Mutating an antibody Fv against a methyltransferase domain protein

A loop phenylalanine, grouped with isoleucines and a second phenylalanine, marks a greasy patch on the target, a methyltransferase type 11 domain-containing protein from unclassified Nitrososphaerota. All structures and binding effects described here are computed rather than measured.

Target sequence: MVKHWFHSYLLQHYSKNRSLVLDVGCAMRPYNDDYQCKYIGLDLPTRSYEGLKPDIFSDGSKLPFQDNIFDLLVSYAVIPYVKNVDKLLQEMHRVLKPKGIAVIIIMNLRGLALHPDTDFKNRYSSTRLNQKLEEHKFKSVIEKNIIAWFWSNYYNWTSVYAYAVVTPRK

Starting antibody Fv: VH: EVQLVESGGGLVQPGGSLRLSCAASGFNFDDDLLTWVRQAPGKGLEWVSYIHPIVNVAYYADSVKGRFTISRDNSKNTLYLQMNSLRAEDTAVYYCAREHKNSVKRKKEVWGQGTLVTVSS VL: DIQMTQSPSSLSASVGDRVTITCQASQDIGYSLNWYQQKPGKAPKLLIYDAKKLETGVPSRFSGSGSGTDFTFTISSLQPEDIATYYCQQRWSNTWTFGQGTKVEIK

This is the structural model for those sequences.
Amino acid sequence: MVKHWFHSYLLQHYSKNRSLVLDVGCAMRPYNDDYQCKYIGLDLPTRSYEGLKPDIFSDGSKLPFQDNIFDLLVSYAVIPYVKNVDKLLQEMHRVLKPKGIAVIIIMNLRGLALHPDTDFKNRYSSTRLNQKLEEHKFKSVIEKNIIAWFWSNYYNWTSVYAYAVVTPRK
Amino acid sequence: EVQLVESGGGLVQPGGSLRLSCAASGFNFDDDLLTWVRQAPGKGLEWVSYIHPIVNVAYYADSVKGRFTISRDNSKNTLYLQMNSLRAEDTAVYYCAREHKNSVKRKKEVWGQGTLVTVSS
Amino acid sequence: DIQMTQSPSSLSASVGDRVTITCQASQDIGYSLNWYQQKPGKAPKLLIYDAKKLETGVPSRFSGSGSGTDFTFTISSLQPEDIATYYCQQRWSNTWTFGQGTKVEIK
């Protein structure tokens, strides 16, 4: 699996000034070396962790953490596969610190259409992803870094990915 | 150099309580994953509990759930096991261990020498 | 909890023999299995992690294989110092169950 250069960049960028990240749906941790802070990987038990594996096996709809413990959350390629997105987002909101950031990366409608044999549970455009996040008391982070801002907007319009960087209203 | 030393074992009556301690020397507990394993006389190993190094999430074997509580105090470099409502079947040597870490900073697994807990009338 | 069943419960073999121990999980655990050696009166020692990876300082005569539910631990040429009880342990779930152990003796 080839790492996406911009996703590597984003994860490095947002973790640089953070203390503790939760990677929800970390799989075999393909971006493990990109994180610049303490890292907790979480996923469901699966059959094929031949490489790096999650630190904790759990369902994202009931996270085994106390409130307000993480200052960064990452949800990369998770939401299309999750049965109950509302519970996932509620739990993400709960465990994230008031000034924390969630970085959410999904395949958008164009990307999902390229994989017609996959049984996706949820299909979101960039617009619907942001609306869903607002429903769960998240607000968009104003991006000050010109590289992150430019390429996030460029890829949201031109690629198979949608990006959201949000903070909880608490 | 790198050591774990258990203490707090002894003779206790059924229904009683004990608190085991496991002190580290030669390293700090920072992000190390720590566990308790016990072995009854003449029996095999039984995993008891572990606690996550960063977020204090703890897991327990069904045989001890609700009666035992694992905790850690990184400032004292010490792992604890609070054992309540003790039963004869809890009689065992209790080991603490630091789990190996196969990452950039490789850490070899470390075990203590064990402390004997005897639950008898 | 995931149940781990070892076979055999004990065995006797001669120095130089190939020794094989199996471990079966009650569900698919991928590669999340460790093998431990324990000598009488001593703490356990990790030999193999993630089903097949050798821990630092462990002699190469020890090996592990398998995935899913069926796992095998092998001593390619039994040495006198290998007299011990061997345990498998699953690390798949949030509870880490051991097998019941296999006692290895010299004839």

Binder residues carry HC (heavy chain) or LC (light chain), and all others belong to the target. Numbering is sequential along each chain. Each round mutates the incumbent, the best design so far, which is initially the starting Fv.

1. LC N94D changes a CDR-L3 asparagine that hydrogen-bonds to the backbone of target F57. Does the variant retain, exceed or fall short of the incumbent's binding? It is predicted to fall short. No reliable bound arrangement emerges, perhaps because the bond needs an amide donor, which aspartate lacks.

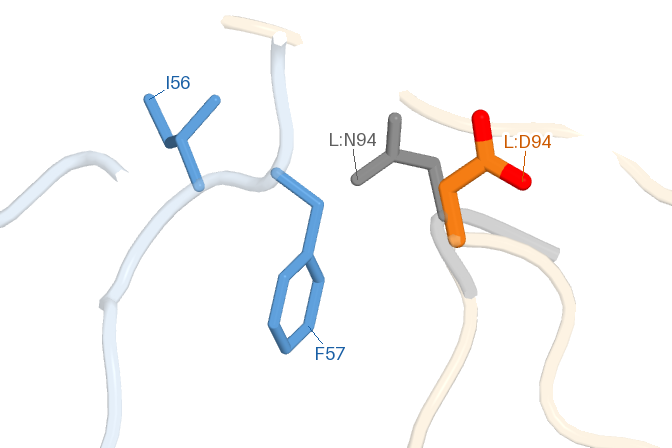
LC N94D, with the old side chain gray, the new one orange, and target I56 and F57 blue. Each close-up shows one of several predicted models, with close polar atoms joined by dashes; the text counts only contacts that most of the models share.

2. HC V57I enlarges a CDR-H2 valine resting on target F65. True or false: the variant binds less tightly than the incumbent? True, according to the prediction. Its placement is uncertain, though the result suggests little room for an extra carbon.

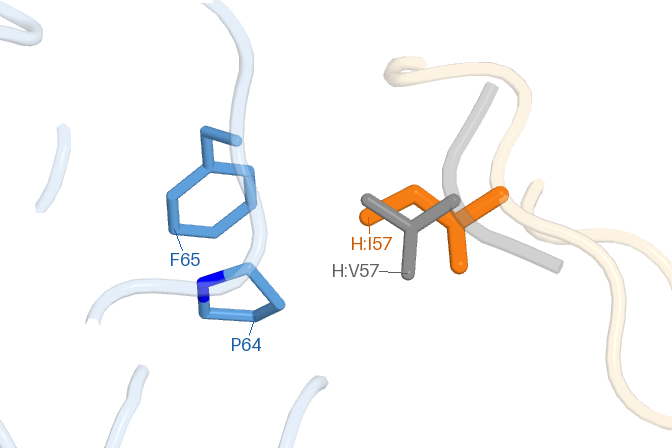
HC V57I beside target P64 and F65.

3. HC I54L, LC D28N and LC N94P come together. The isoleucine lies against target L20, K38 and I40, the aspartate salt-bridges R47, and the asparagine bonds to F57. What verdict would you give? Unfavourable; predicted binding goes down. The complex is poorly defined. Losing a charge or a donor could matter, but neither effect is isolated here.

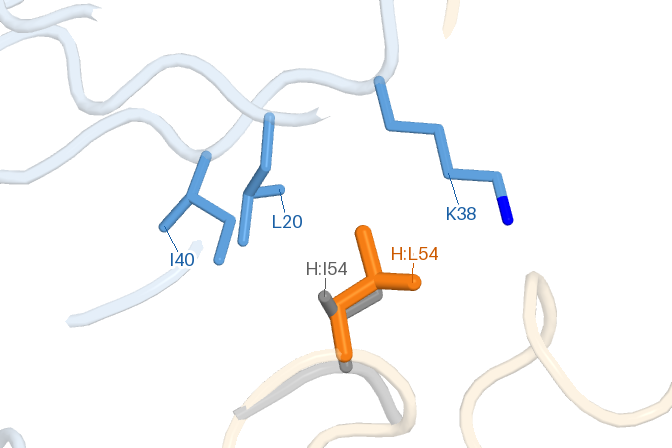
HC I54L with target L20, K38 and I40.

4. LC N94V puts a branched hydrocarbon in place of the amide bonded to target F57. Is binding tightened or loosened? Loosened, by the look of the prediction. The Fv finds no convincing position, and valine, like aspartate, has no side-chain donor to offer.

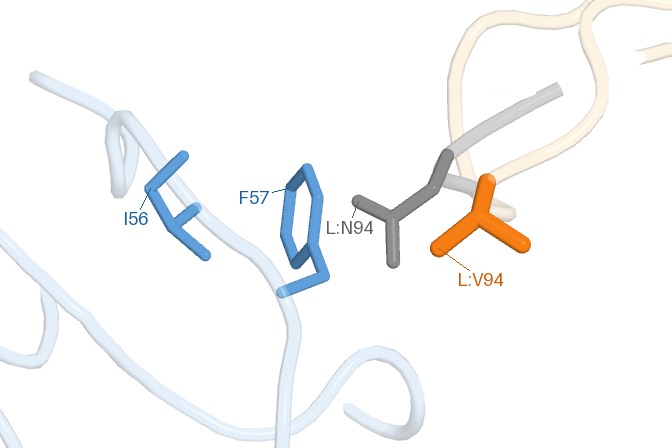
LC N94V near target I56 and F57.

5. HC V55L lengthens the CDR-H2 valine nestled among target I40, F65, I69 and F70. Is affinity expected to increase? No; a decrease is expected. The new contacts cannot be trusted, but this patch may select for shape as well as greasiness.

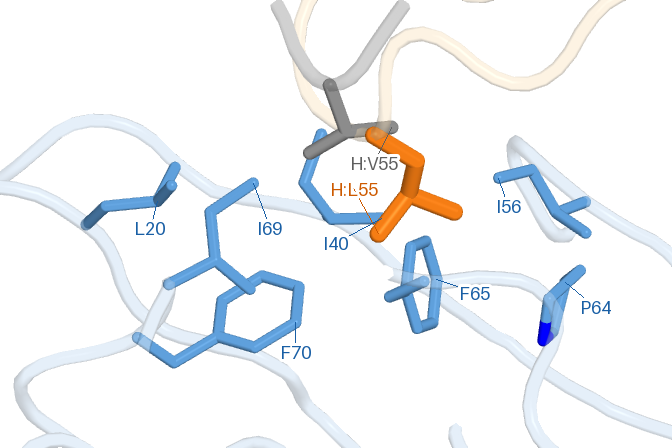
HC V55L overlaid on the earlier pose, among target I40, F65, I69 and F70.

6. HC Y59Q, LC D28M and LC N94W replace a tyrosine grazing target I56 and P64, the aspartate paired with R47, and the asparagine bonded to F57. Are they likely to hurt the interaction? Yes, they are predicted to hurt it. With no dependable structure, the blame cannot be divided, although both light-chain mutations remove polar partners for the target.

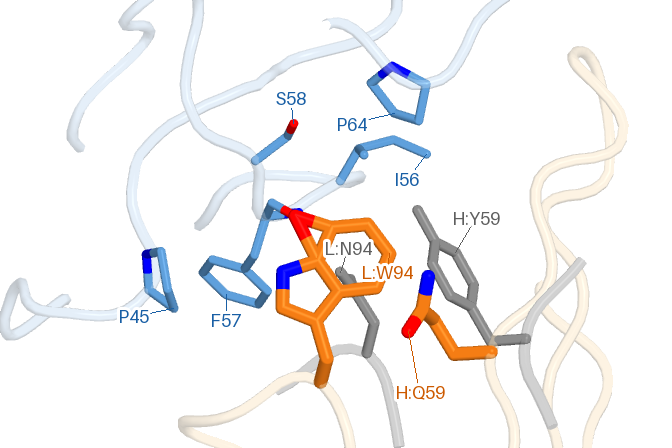
LC N94W and HC Y59Q with target P45, I56, F57 and P64.

7. HC V55Y, HC Y59R and LC Y31T alter the valine in the greasy patch, the tyrosine near target P64, and a CDR-L1 tyrosine that leans on and hydrogen-bonds to E50. Is the incumbent's binding matched, exceeded or missed? Missed; modelled binding is weaker. The docking is unresolved, and crowding at HC 55 is only one possible cause.

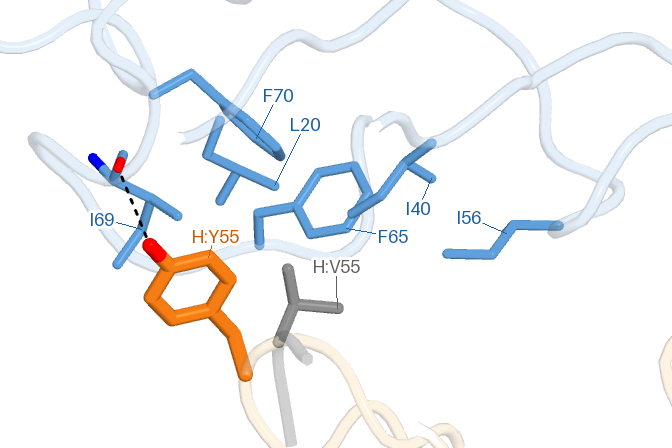
HC V55Y among target I40, F65, I69 and F70.

8. HC Y59E alone replaces the CDR-H2 tyrosine that brushes target I56 and P64. True or false: this variant binds less tightly? True, as computed. No clear binding geometry results; a charge may suit these nonpolar neighbours less than a ring does. The starting Fv is still the incumbent.

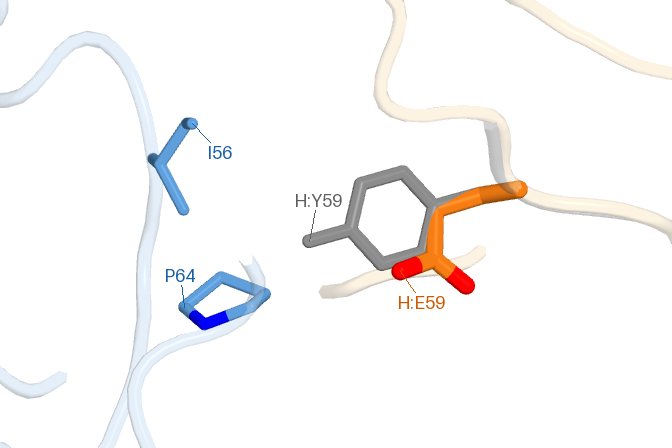
HC Y59E overlaid on the earlier pose, beside target I56 and P64.

9. LC R91E reverses the charge of a CDR-L3 arginine in glancing contact with target K53 and F57. What is your verdict? Favourable; predicted binding goes up, and the variant becomes the incumbent. The glutamate makes no persistent contact here, so the gain plausibly reflects relief from repulsion by K53.

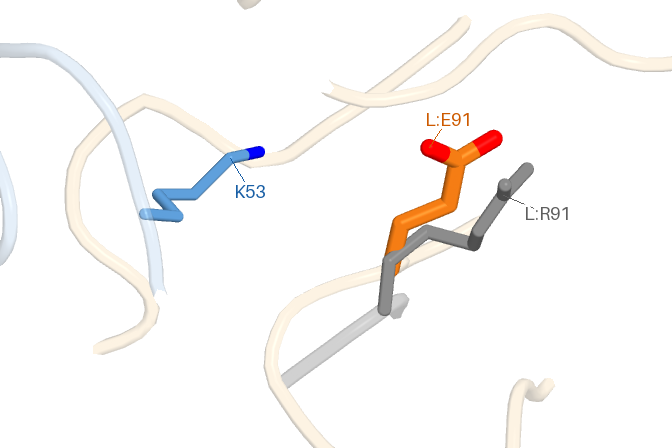
LC R91E beside target K53.

10. LC G30D adds a side chain to a CDR-L1 glycine that skims target S48. Does binding tighten or loosen? It loosens in the prediction. The aspartate hydrogen-bonds to S48 and the Y49 backbone, LC E91 gains a backbone hydrogen bond with K53, and LC W92 trades R47 for F57. The new bonds may not repay the loss of glycine's flexibility or of water around the carboxylate.

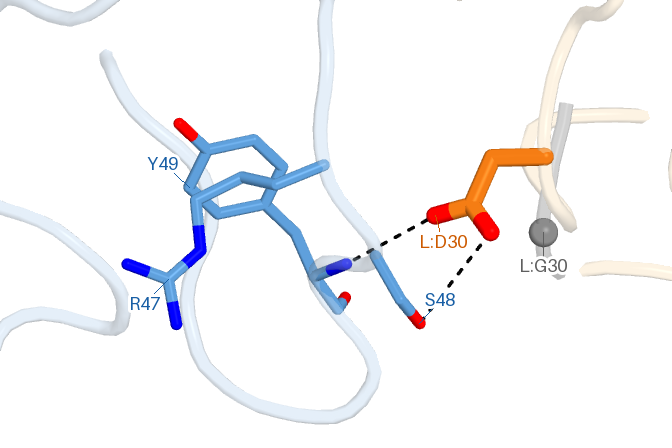
LC G30D with target R47, S48 and Y49.

11. HC Y59R, HC N102T and LC S32N change the tyrosine near target I56 and P64, a CDR-H3 asparagine that rests on K53 and bonds to its backbone, and a serine grazing K53. Should affinity rise? No; a fall is expected. The threonine has no lasting contact and the other two touch only lightly. HC S103 gains a backbone hydrogen bond with R29, while LC W92 leaves Y49. The lost hold on K53 may contribute.

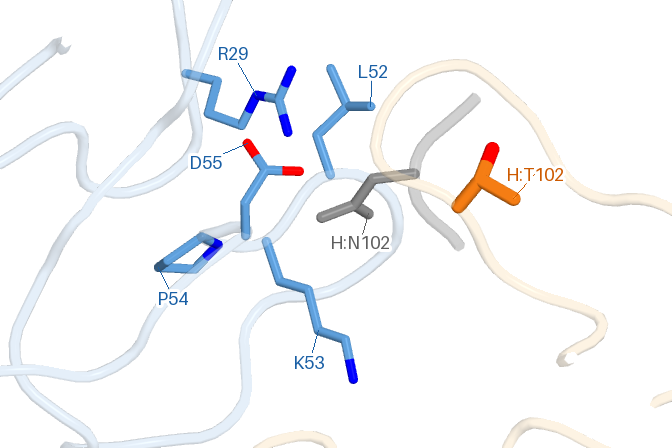
HC N102T with target R29, L52, K53, P54 and D55.

12. LC S93G removes a CDR-L3 side chain that just reaches target F57. Is that likely to hurt? No, it is predicted to help, and it joins LC R91E in the incumbent. The glycine brushes P45 and F57, and LC W92 loses its contact with Y49. These contacts do not explain the gain; a freer backbone might.

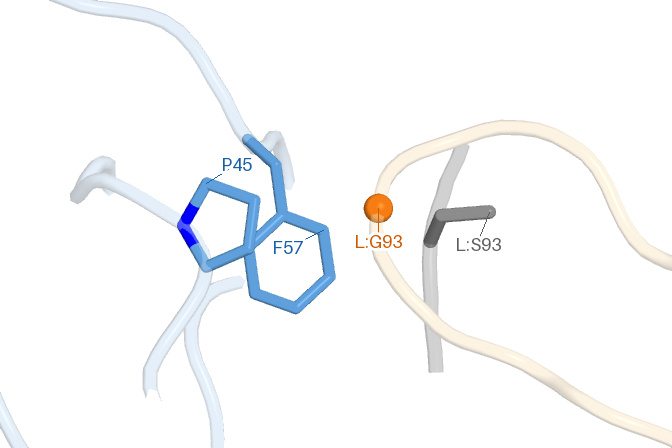
LC S93G near target P45 and F57.

13. HC V55L is now made in this incumbent, whose valine still meets target I40, F65, I69 and F70. Does the variant retain, exceed or fall short of its binding? It falls far short in the prediction. Leucine touches the same residues, and LC W92 even gains a hydrogen bond to the P45 backbone. The contacts leave the loss unexplained, though the longer side chain may fit under strain.

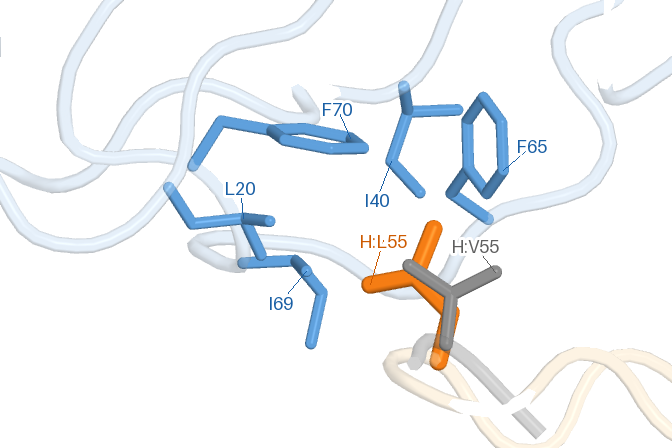
HC V55L among target L20, I40, F65, I69 and F70.

14. HC P53V, HC N102P and HC S103G replace a CDR-H2 proline with no regular target contact, the asparagine bonded to the backbone of target K53 and P54, and a serine grazing L52. True or false: binding weakens? False; it is predicted to be far tighter, and all three mutations are kept. HC V53 stays clear of the target, HC P102 rests on K53 and makes a backbone hydrogen bond with R29, and HC G103 makes one with N32. HC D30 salt-bridges K38, HC D31 lies against it, and HC H52 bonds to the D55 backbone, while LC D50 loses its salt bridge to K53. The heavy-chain loops seem to reseat, but no single mutation can take the credit.

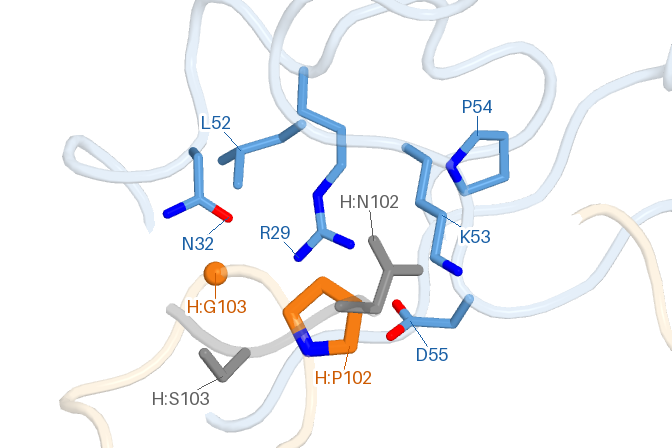
HC N102P and HC S103G with target R29, N32, L52 and K53.

15. HC K101R, HC P102N and LC Y31R change a lysine paired with target D55, the proline meeting R29 and K53, and the tyrosine lying on E50. What verdict do they earn? Neutral; predicted binding is about flat, so the incumbent stays. HC R101 keeps the salt bridge and bonds to the Y39 backbone, and HC N102 engages R29, L52 and K53. LC R31 only skims Y49 and E50, and LC E91 loses the salt bridge to K53 that it has in the incumbent. Gains and losses may cancel.

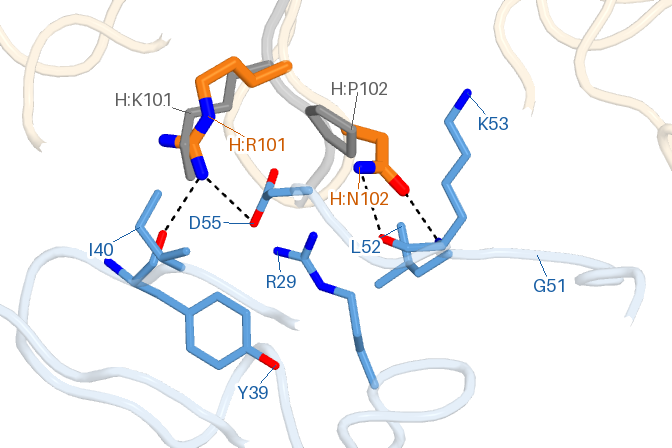
HC P102N and HC K101R with target R29, Y39, L52, K53 and D55.

16. HC V57L, LC S32R and LC G93L enlarge a valine lying on target I56, P64 and F65, a serine near K53, and a glycine near F57. Is binding tightened or loosened? Greatly loosened, by the prediction. HC L57 loses F65, LC R32 meets F57 but brings positive charge against K53, and LC L93 and LC W92 reach P45 and T46 respectively. HC V55 loses I40, HC K101 its bridge to D55, and HC P102 its bond with R29. Bulk and repulsion may both contribute.

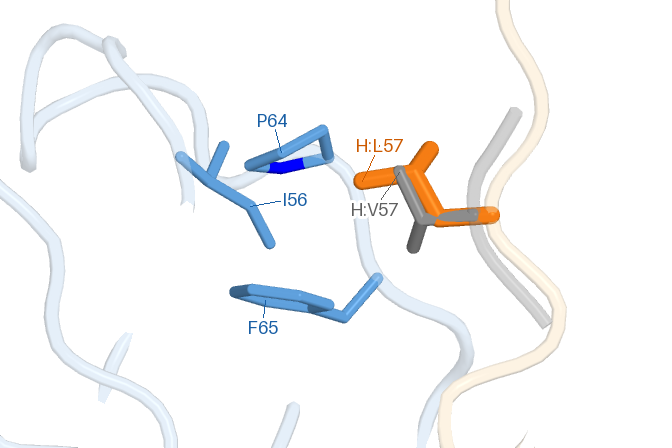
HC V57L beside target I56, P64 and F65.

The best design comes from round 14 and is predicted to bind far better than the start. It carries HC P53V, HC N102P, HC S103G, LC R91E and LC S93G.

Final sequence: VH: EVQLVESGGGLVQPGGSLRLSCAASGFNFDDDLLTWVRQAPGKGLEWVSYIHVIVNVAYYADSVKGRFTISRDNSKNTLYLQMNSLRAEDTAVYYCAREHKPGVKRKKEVWGQGTLVTVSS VL: DIQMTQSPSSLSASVGDRVTITCQASQDIGYSLNWYQQKPGKAPKLLIYDAKKLETGVPSRFSGSGSGTDFTFTISSLQPEDIATYYCQQEWGNTWTFGQGTKVEIK

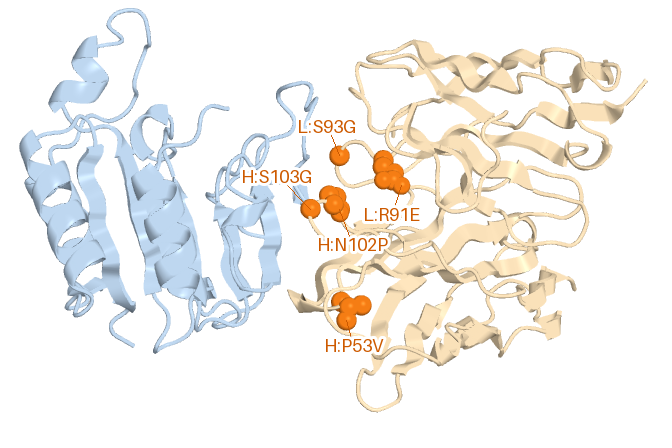
The final complex, with the target pale blue, the binder pale orange, and side chains that differ from the start as orange spheres.

The predictions favour branched hydrocarbons of just the right size in CDR-H2: HC I54 against target L20, K38 and I40, HC V55 among I40, F65, I69 and F70, and HC V57 on I56, P64 and F65. On the light chain, the best design keeps aromatic LC W92 across P45, R47, Y49 and F57, aromatic LC Y31 on E50, and the amide of LC N94 at the F57 backbone, with glycine preferred at LC 93.

Around these, the predictions favour complementary charges: HC D30 for target K38, HC K101 for D55, and LC E91 for K53. Proline and glycine at HC 102 and 103, introduced alongside HC V53, reach R29 and N32 through backbone hydrogen bonds. The predictions argue against enlarging HC V55 or HC V57, replacing LC N94 or HC Y59, and placing light-chain positive charge beside K53. Extra hydrogen bonds alone do not promise better predicted binding.